Minibinder mutants against a bacterial RiboL-PSP-HEPN domain-containing protein

The target was a RiboL-PSP-HEPN domain-containing protein from bacteria.

Target sequence: MRDALQEQLQQCKAELDNIDSIIRSSPLDKNVPYLTMYALIKSCGTIEYVFKSIVADYFSISTIPQIHTYIDNTVREGYSSPKYDNICRLIRKFDDKWTKAFKQNIEDHPNKNKIIDSINSLVNNRHQFAHGKNPTVSFKEIQNYYSDSVEVLNILDAVVK

Starting binder sequence: SSKEEMKAKMKAAFEAKKKGGSLERLAFIVAQLFRDFPKVEKVLQRALDKGFKFDDEKDIKSFAKKLGISEKEAKDFLKVLQAIMTGEDDDDD

Structure prediction before any mutation:
Amino acid sequence: MRDALQEQLQQCKAELDNIDSIIRSSPLDKNVPYLTMYALIKSCGTIEYVFKSIVADYFSISTIPQIHTYIDNTVREGYSSPKYDNICRLIRKFDDKWTKAFKQNIEDHPNKNKIIDSINSLVNNRHQFAHGKNPTVSFKEIQNYYSDSVEVLNILDAVVK
Amino acid sequence: SSKEEMKAKMKAAFEAKKKGGSLERLAFIVAQLFRDFPKVEKVLQRALDKGFKFDDEKDIKSFAKKLGISEKEAKDFLKVLQAIMTGEDDDDD
């Protein structure tokens, strides 16, 4: 994975670790729900940004700026969420061989169901919040979903070559 | 890595466009072509820097000459590039 994307993932992890420390120090603090919702939005947004950048960066080798800009904008505009099925649909538009390899590598993962459920749950909870609902997800669940989602993105990055 | 392989990949891009391939699919095929034949990208980039016009027969002829391909091969490939760069797909050639 490109260093810039790794840095984004690590920055988000560091923010989650800081929030974890705050919540552990004062678990009944009235601000815990606000920190939890920030963690949800930040985690999902970071996963989405990195997902789209993995695909768009395949075209960064091209020195034609109009092609790179068009594809980057299309990727961002066409798919707003990194649910497992949406990732598959996006990469299939570019090359079906990418989709087949991605699905196979996920299937070979010893915790395949867990990592798929985690990235989907992260997105679903962010969606509920965005529609004015109050998701019941805990901070610890968000932290675990983020970690599993990073594993999904590592598999994707290995396929998009 | 012959000129014939380059032409075949350029033709494949146009055939994918004719079959109604998505702009994403066309961009992927063109990206692979540029990776395999960087000269195509370099000639195109220099032409674009000089104000290349996709509907100008003199510009098309110059592009074809620099790549050692026919004007028809150049026109067909340039339709793929134009579709990607504008986000529009022409119905008829």

Every structure and binding outcome here is a prediction, with no experimental measurement behind it.

The first mutant carried F34E, in helix 2 of the binder, where F34 had only grazed the target's S62, I64 and I67. Incorporating F34E was predicted to reduce affinity sharply. The mutant could not be placed on the target with confidence, and the starting design remained the incumbent. Glutamate probably brought a poorly solvated charge next to the isoleucines, and the ring may also have supported the binder's own fold.

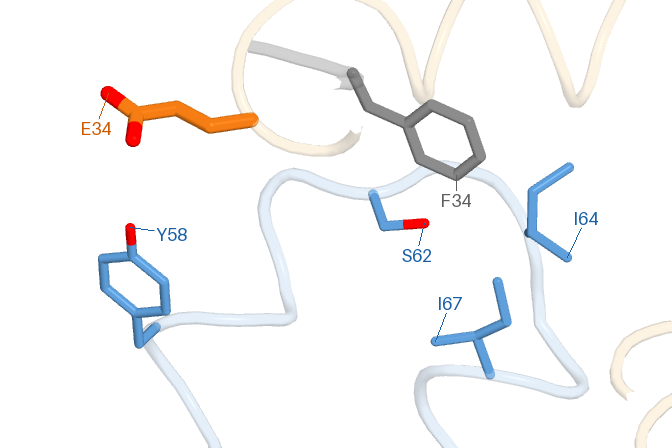
F34E laid onto the earlier design's pose near target Y58, S62, I64 and I67, with the old side chain in gray, the new one in orange and target residues in blue. Dashes in these pictures mark polar contacts in a single prediction; the text counts only contacts that most of the models share.

The next mutant combined E24Y and F28A, both in helix 2. E24 had rested against the target's T74, K93 and F94, and F28 against Y58, F94, D95 and W98. The pair's predicted affinity was diminished versus the incumbent, and it was dropped. No reliable binding arrangement emerged. Removing a ring from a largely aromatic patch was a plausible cause, although the bulky tyrosine could also have contributed.

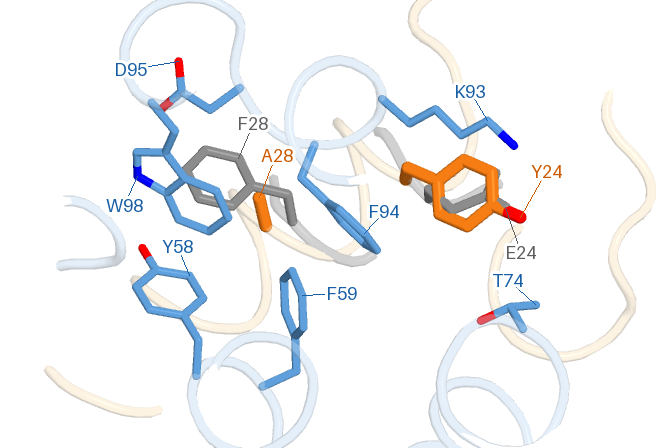
E24Y and F28A with target Y58, F59, T74, K93, F94, D95 and W98.

A27I enlarged a helix 2 side chain that had touched the target's I71. With this mutation, predicted binding improved, and the mutant became the incumbent. I27 lay against the target's F59 and Y70 instead of I71, and the binder's E24 gained contact with Y70. Isoleucine probably filled hydrophobic space between the aromatic rings that alanine was too short to reach.

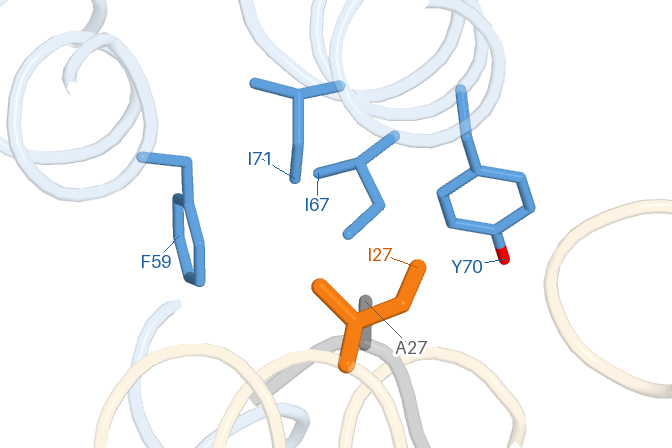
A27I among target F59, I67, Y70 and I71.

E24P was then paired with E41N. In the incumbent, E24 hydrogen-bonded to the target's Y70 and touched K93 and F94. E41, in helix 3, hydrogen-bonded to the target's S62 and the backbone of T63, and leaned on I64. Incorporating both mutations was predicted to boost affinity greatly, and both were carried forward. P24 kept contact with Y70, K93 and F94, while N41 hydrogen-bonded to the backbone of I61 and T63. The binder's I27 now reached target I67, and F34 settled against S62 and I64, although R25 lost a backbone hydrogen bond to target K93 and Q32 lost its bond to Y58. Proline often suits the first turn of a helix, where position 24 sat, and asparagine's short amide can pair well with an exposed loop backbone. Either change, or the removal of negative charge, could have supplied the gain.

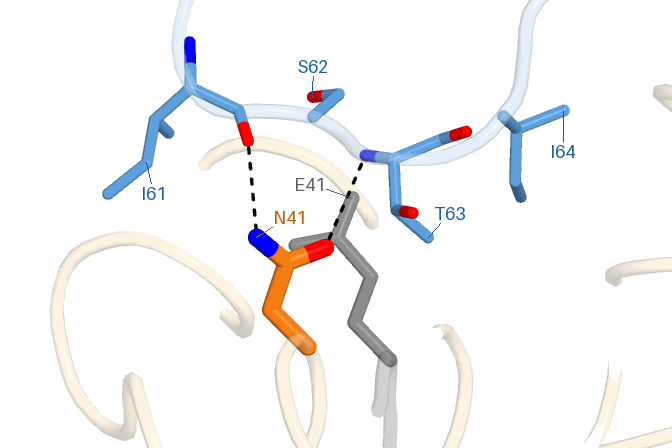
E41N beside target I61, S62, T63 and I64.

The following mutant carried R25L in helix 2 and L81N in helix 5. R25 had formed a salt bridge with the target's D95 and a hydrogen bond to the backbone of F94, whereas L81 had only brushed I64. Predicted affinity fell far below the incumbent's, and neither mutation was kept. The modelled complex was too uncertain to show new contacts. Leucine could not replace arginine's polar interactions, and asparagine may have disturbed the binder's hydrophobic packing, so the loss could not be assigned to either alone.

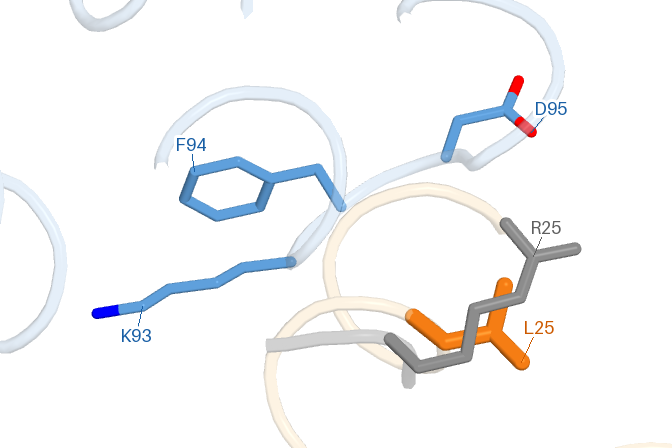
R25L near target K93, F94 and D95.

R35D reversed a charge in helix 2. R35 had hydrogen-bonded to the backbone of the target's Y58 and lain along Y58 and I61. In this mutant, predicted binding deteriorated severely, so R35 stayed. No dependable pose was found. Aspartate is much shorter and cannot donate a hydrogen bond to a backbone carbonyl, and it may also have been repelled by the target's nearby D57.

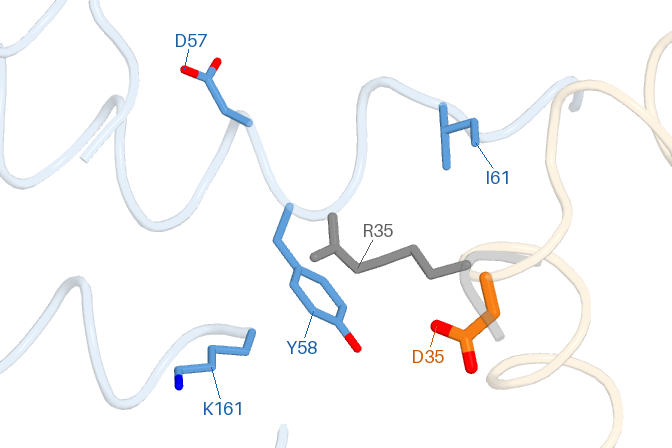
R35D laid onto the earlier design's pose, with target D57, Y58, I61 and K161.

F28V came together with Q45N. F28 had nestled among the target's Y58, F59, F94, D95 and W98, and Q45, in helix 3, had touched T63. Incorporating the pair was predicted to reduce affinity by a large margin, and the incumbent stood. V28 still met F59, F94 and W98 but no longer reached Y58 or D95. N45 retained T63, and the binder's Q32 came into contact with Y58. As with the earlier alanine, a smaller side chain at 28 probably underfilled the aromatic patch, though neither substitution was tested alone.

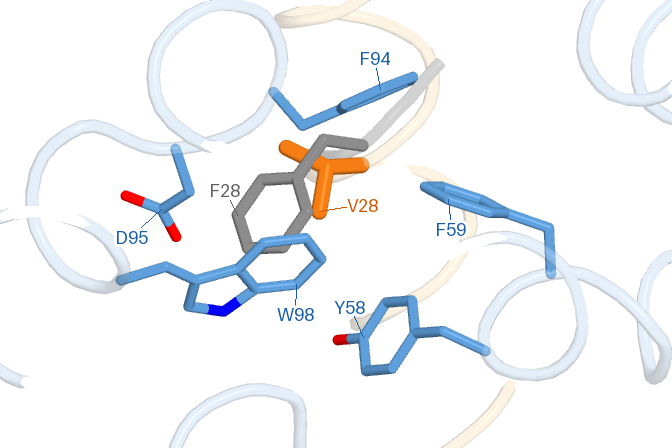
F28V among target Y58, F59, F94, D95 and W98.

R25A was combined with M85L. R25 had made its bonds to the target's D95 and F94 backbone, and M85, in helix 5, had rested on Q66. This mutant's predicted affinity was greatly diminished versus the incumbent, and it was discarded. A25 only skimmed K93 and F94, with no salt bridge or hydrogen bond, while L85 kept the Q66 contact. Together with the R25L mutant, this suggested that the arginine mattered, although a second mutation was present each time.

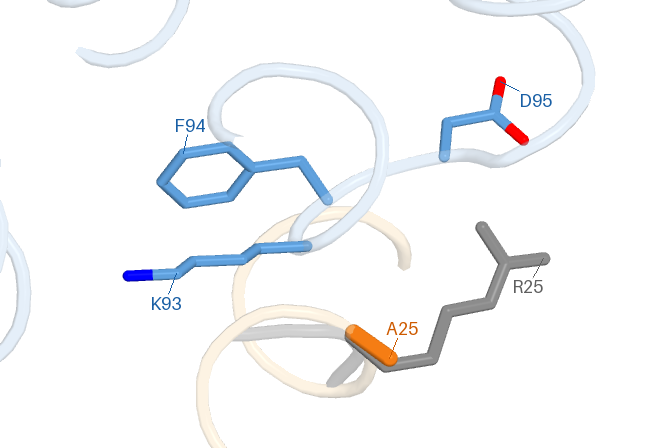
R25A near target K93, F94 and D95.

L44E altered a helix 3 residue that had lain against the target's T63 and I64. With glutamate there, predicted binding deteriorated steeply, and L44 was retained. The mutant had no well-defined position on the target. Leucine had covered the nonpolar side chain of I64, and a carboxylate in its place would probably have given up water without finding a compensating partner.

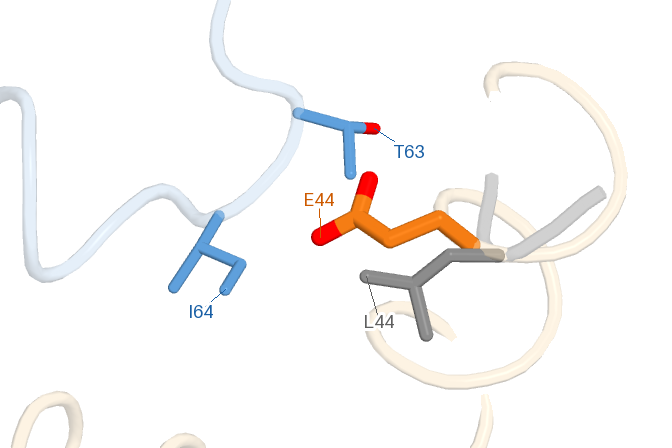
L44E laid onto the earlier design's pose beside target T63 and I64.

Q45G and M85V shortened two side chains, which had touched the target's T63 and Q66 respectively. Incorporating them was predicted to boost affinity, and this mutant became the incumbent. G45 made only slight contact with T63, and V85 stayed against Q66. The contacts did not explain the gain. Smaller residues may have let the surfaces fit more closely, but the two effects were not separated.

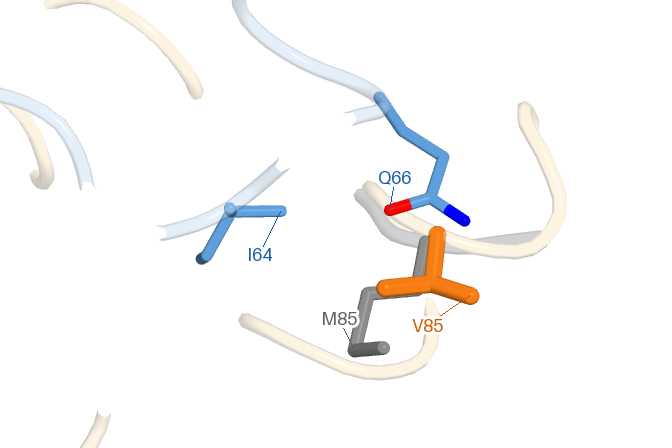
M85V beside target I64 and Q66.

I27K replaced the isoleucine that had sat against the target's F59, I67 and Y70. Its predicted affinity was far lower than the incumbent's, so I27 remained. The mutant could not be docked with any certainty. Burying a lysine charge in this hydrophobic site was probably costly, in keeping with the earlier benefit of isoleucine over alanine.

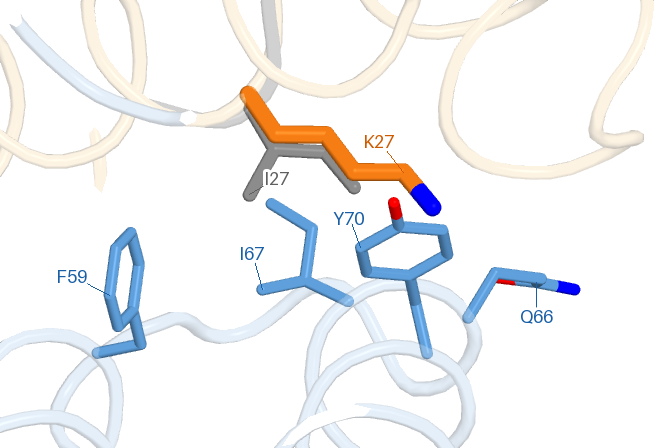
I27K laid onto the earlier design's pose, with target F59, Q66, I67 and Y70.

Another mutant joined S22D with I27W. S22, in the loop before helix 2, had been in marginal contact with the target's K93, while I27 occupied the site formed by F59, I67 and Y70. With these mutations, predicted binding deteriorated markedly, and both were rejected. No trustworthy complex was obtained. Tryptophan may have been too large for a space that suited isoleucine, although an effect of S22D could not be excluded.

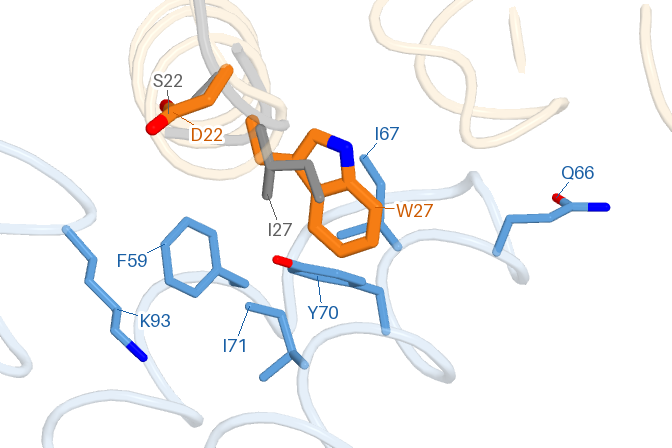
I27W and S22D with target F59, I67, Y70, I71 and K93.

D49K reversed a charge in helix 3, where D49 had made no lasting contact with the target. Incorporating D49K was predicted to leave affinity essentially unaltered, and the incumbent was kept. K49 likewise found no steady partner, which probably explained why its charge mattered so little.

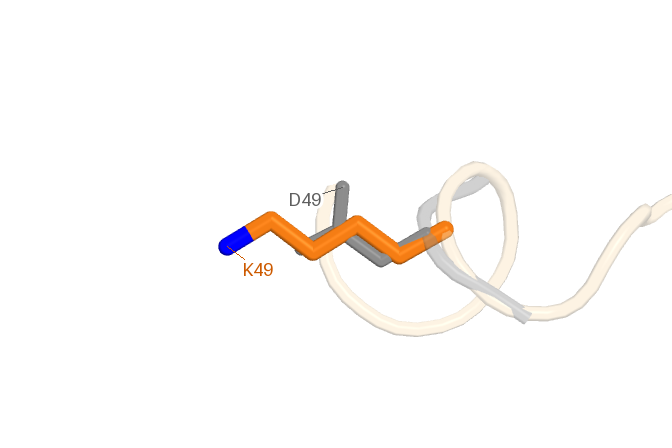
D49K, with no target residue close enough to be drawn.

D49K was then tried alongside A31T. D49 lay clear of the target, while A31, in helix 2, had touched the target's Y58 and F59. The pair's predicted affinity improved over the incumbent, and both mutations were carried forward. T31 met the same rings, and K49 still had no stable contact. The binder's N41 gained further hydrogen bonding to target T63, and the backbone of G45 also bonded to T63, while L44 lost contact with T63 and L81 with I64. Since D49K alone had been neutral, A31T was the likelier cause. Its extra bulk may have fitted the rings better and shifted helix 3 against the target loop.

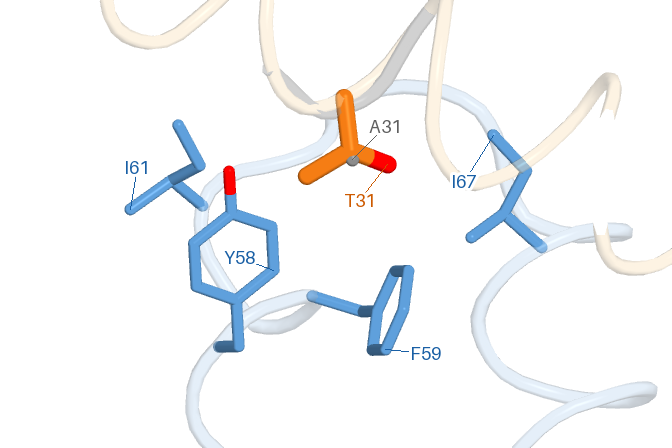
A31T with target Y58, F59, I61 and I67.

P24V replaced the proline that had rested against the target's Y70, K93 and F94. With valine, predicted binding deteriorated versus the incumbent, so P24 stayed. V24 touched the same residues, but the newly gained hydrogen bonds from N41 and G45 to target T63 disappeared, and L44 and L81 regained their earlier contacts. Proline's rigidity may therefore have helped set the angle of the whole binder, beyond simply providing a nonpolar surface.

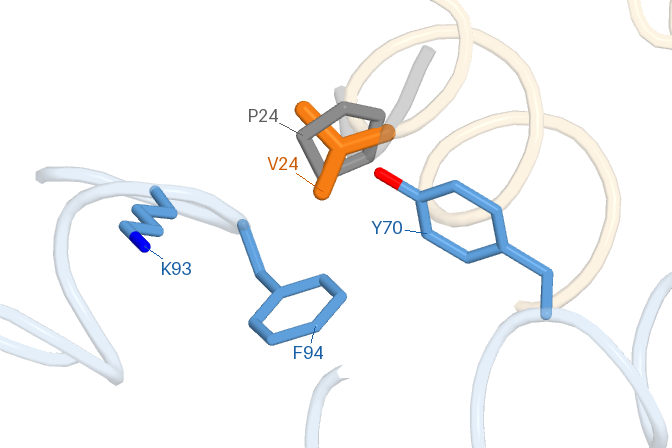
P24V against target Y70, K93 and F94.

L48Q in helix 3 was paired with L81I in helix 5. L48 had leaned on the target's I64, which L81 only just reached. Incorporating the pair was predicted to make little difference to affinity, and it was not adopted. Q48 lightly brushed the target from T63 to Q66, and the binder's L44 lost its contact with I64, but I81 moved firmly against that residue. The gain and the losses around I64 may have offset each other.

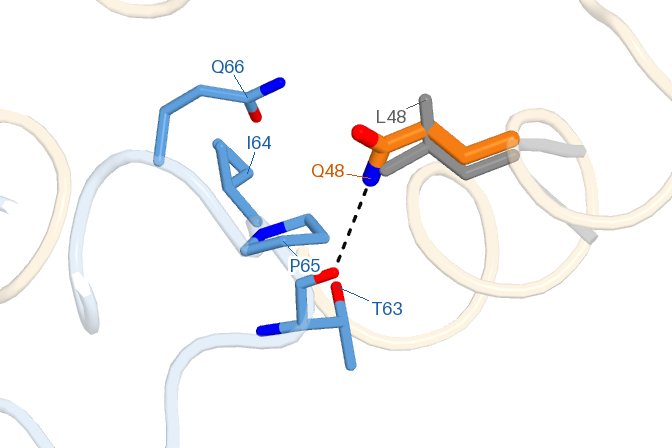
L48Q near target T63, I64, P65 and Q66.

The best design overall carried E24P, A27I, A31T, E41N, Q45G, D49K and M85V. It was predicted to bind far better than the starting design, with a confidently modelled interface.

Final binder sequence: SSKEEMKAKMKAAFEAKKKGGSLPRLIFIVTQLFRDFPKVNKVLGRALKKGFKFDDEKDIKSFAKKLGISEKEAKDFLKVLQAIVTGEDDDDD

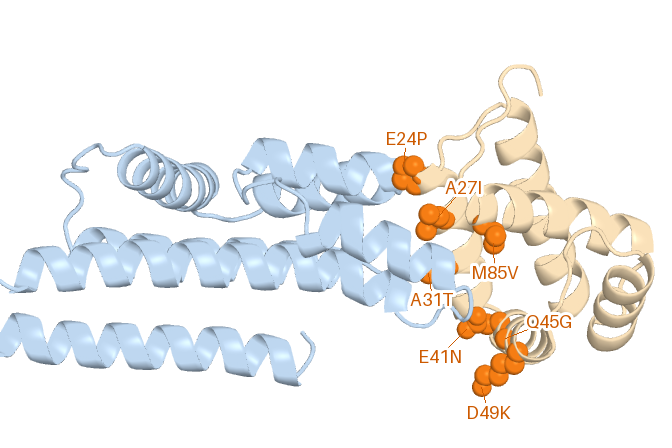
The whole final complex, with the target in pale blue, the binder in pale orange and side chains that differ from the start as orange spheres.

For this target, the predictions favored a binder whose helix 2 filled the hydrophobic and aromatic surface with closely sized side chains. That meant proline at 24 against target Y70, K93 and F94, isoleucine at 27 against F59, I67 and Y70, phenylalanine at 28 among Y58, F59, F94 and W98, and threonine at 31 against Y58 and F59. Arginines flanked this patch, with R25 bridging to target D95 and R35 bonding to the Y58 backbone. At the target's loop from I61 to I64, the favored designs offered hydrogen bonds from N41 and the G45 backbone, and nonpolar cover for I64 from F34 and L44. Valine at 85 sufficed against target Q66, though the evidence for positions 41, 45 and 85 came only from paired mutations. Position 49 tolerated either charge, and 48 and 81 tolerated one joint change. The predictions argued against charges at 27, 34 and 44, aspartate at 35 and valine in place of P24. Less certainly, because other mutations accompanied them, they also disfavored losing R25, shrinking F28 or putting tryptophan at 27.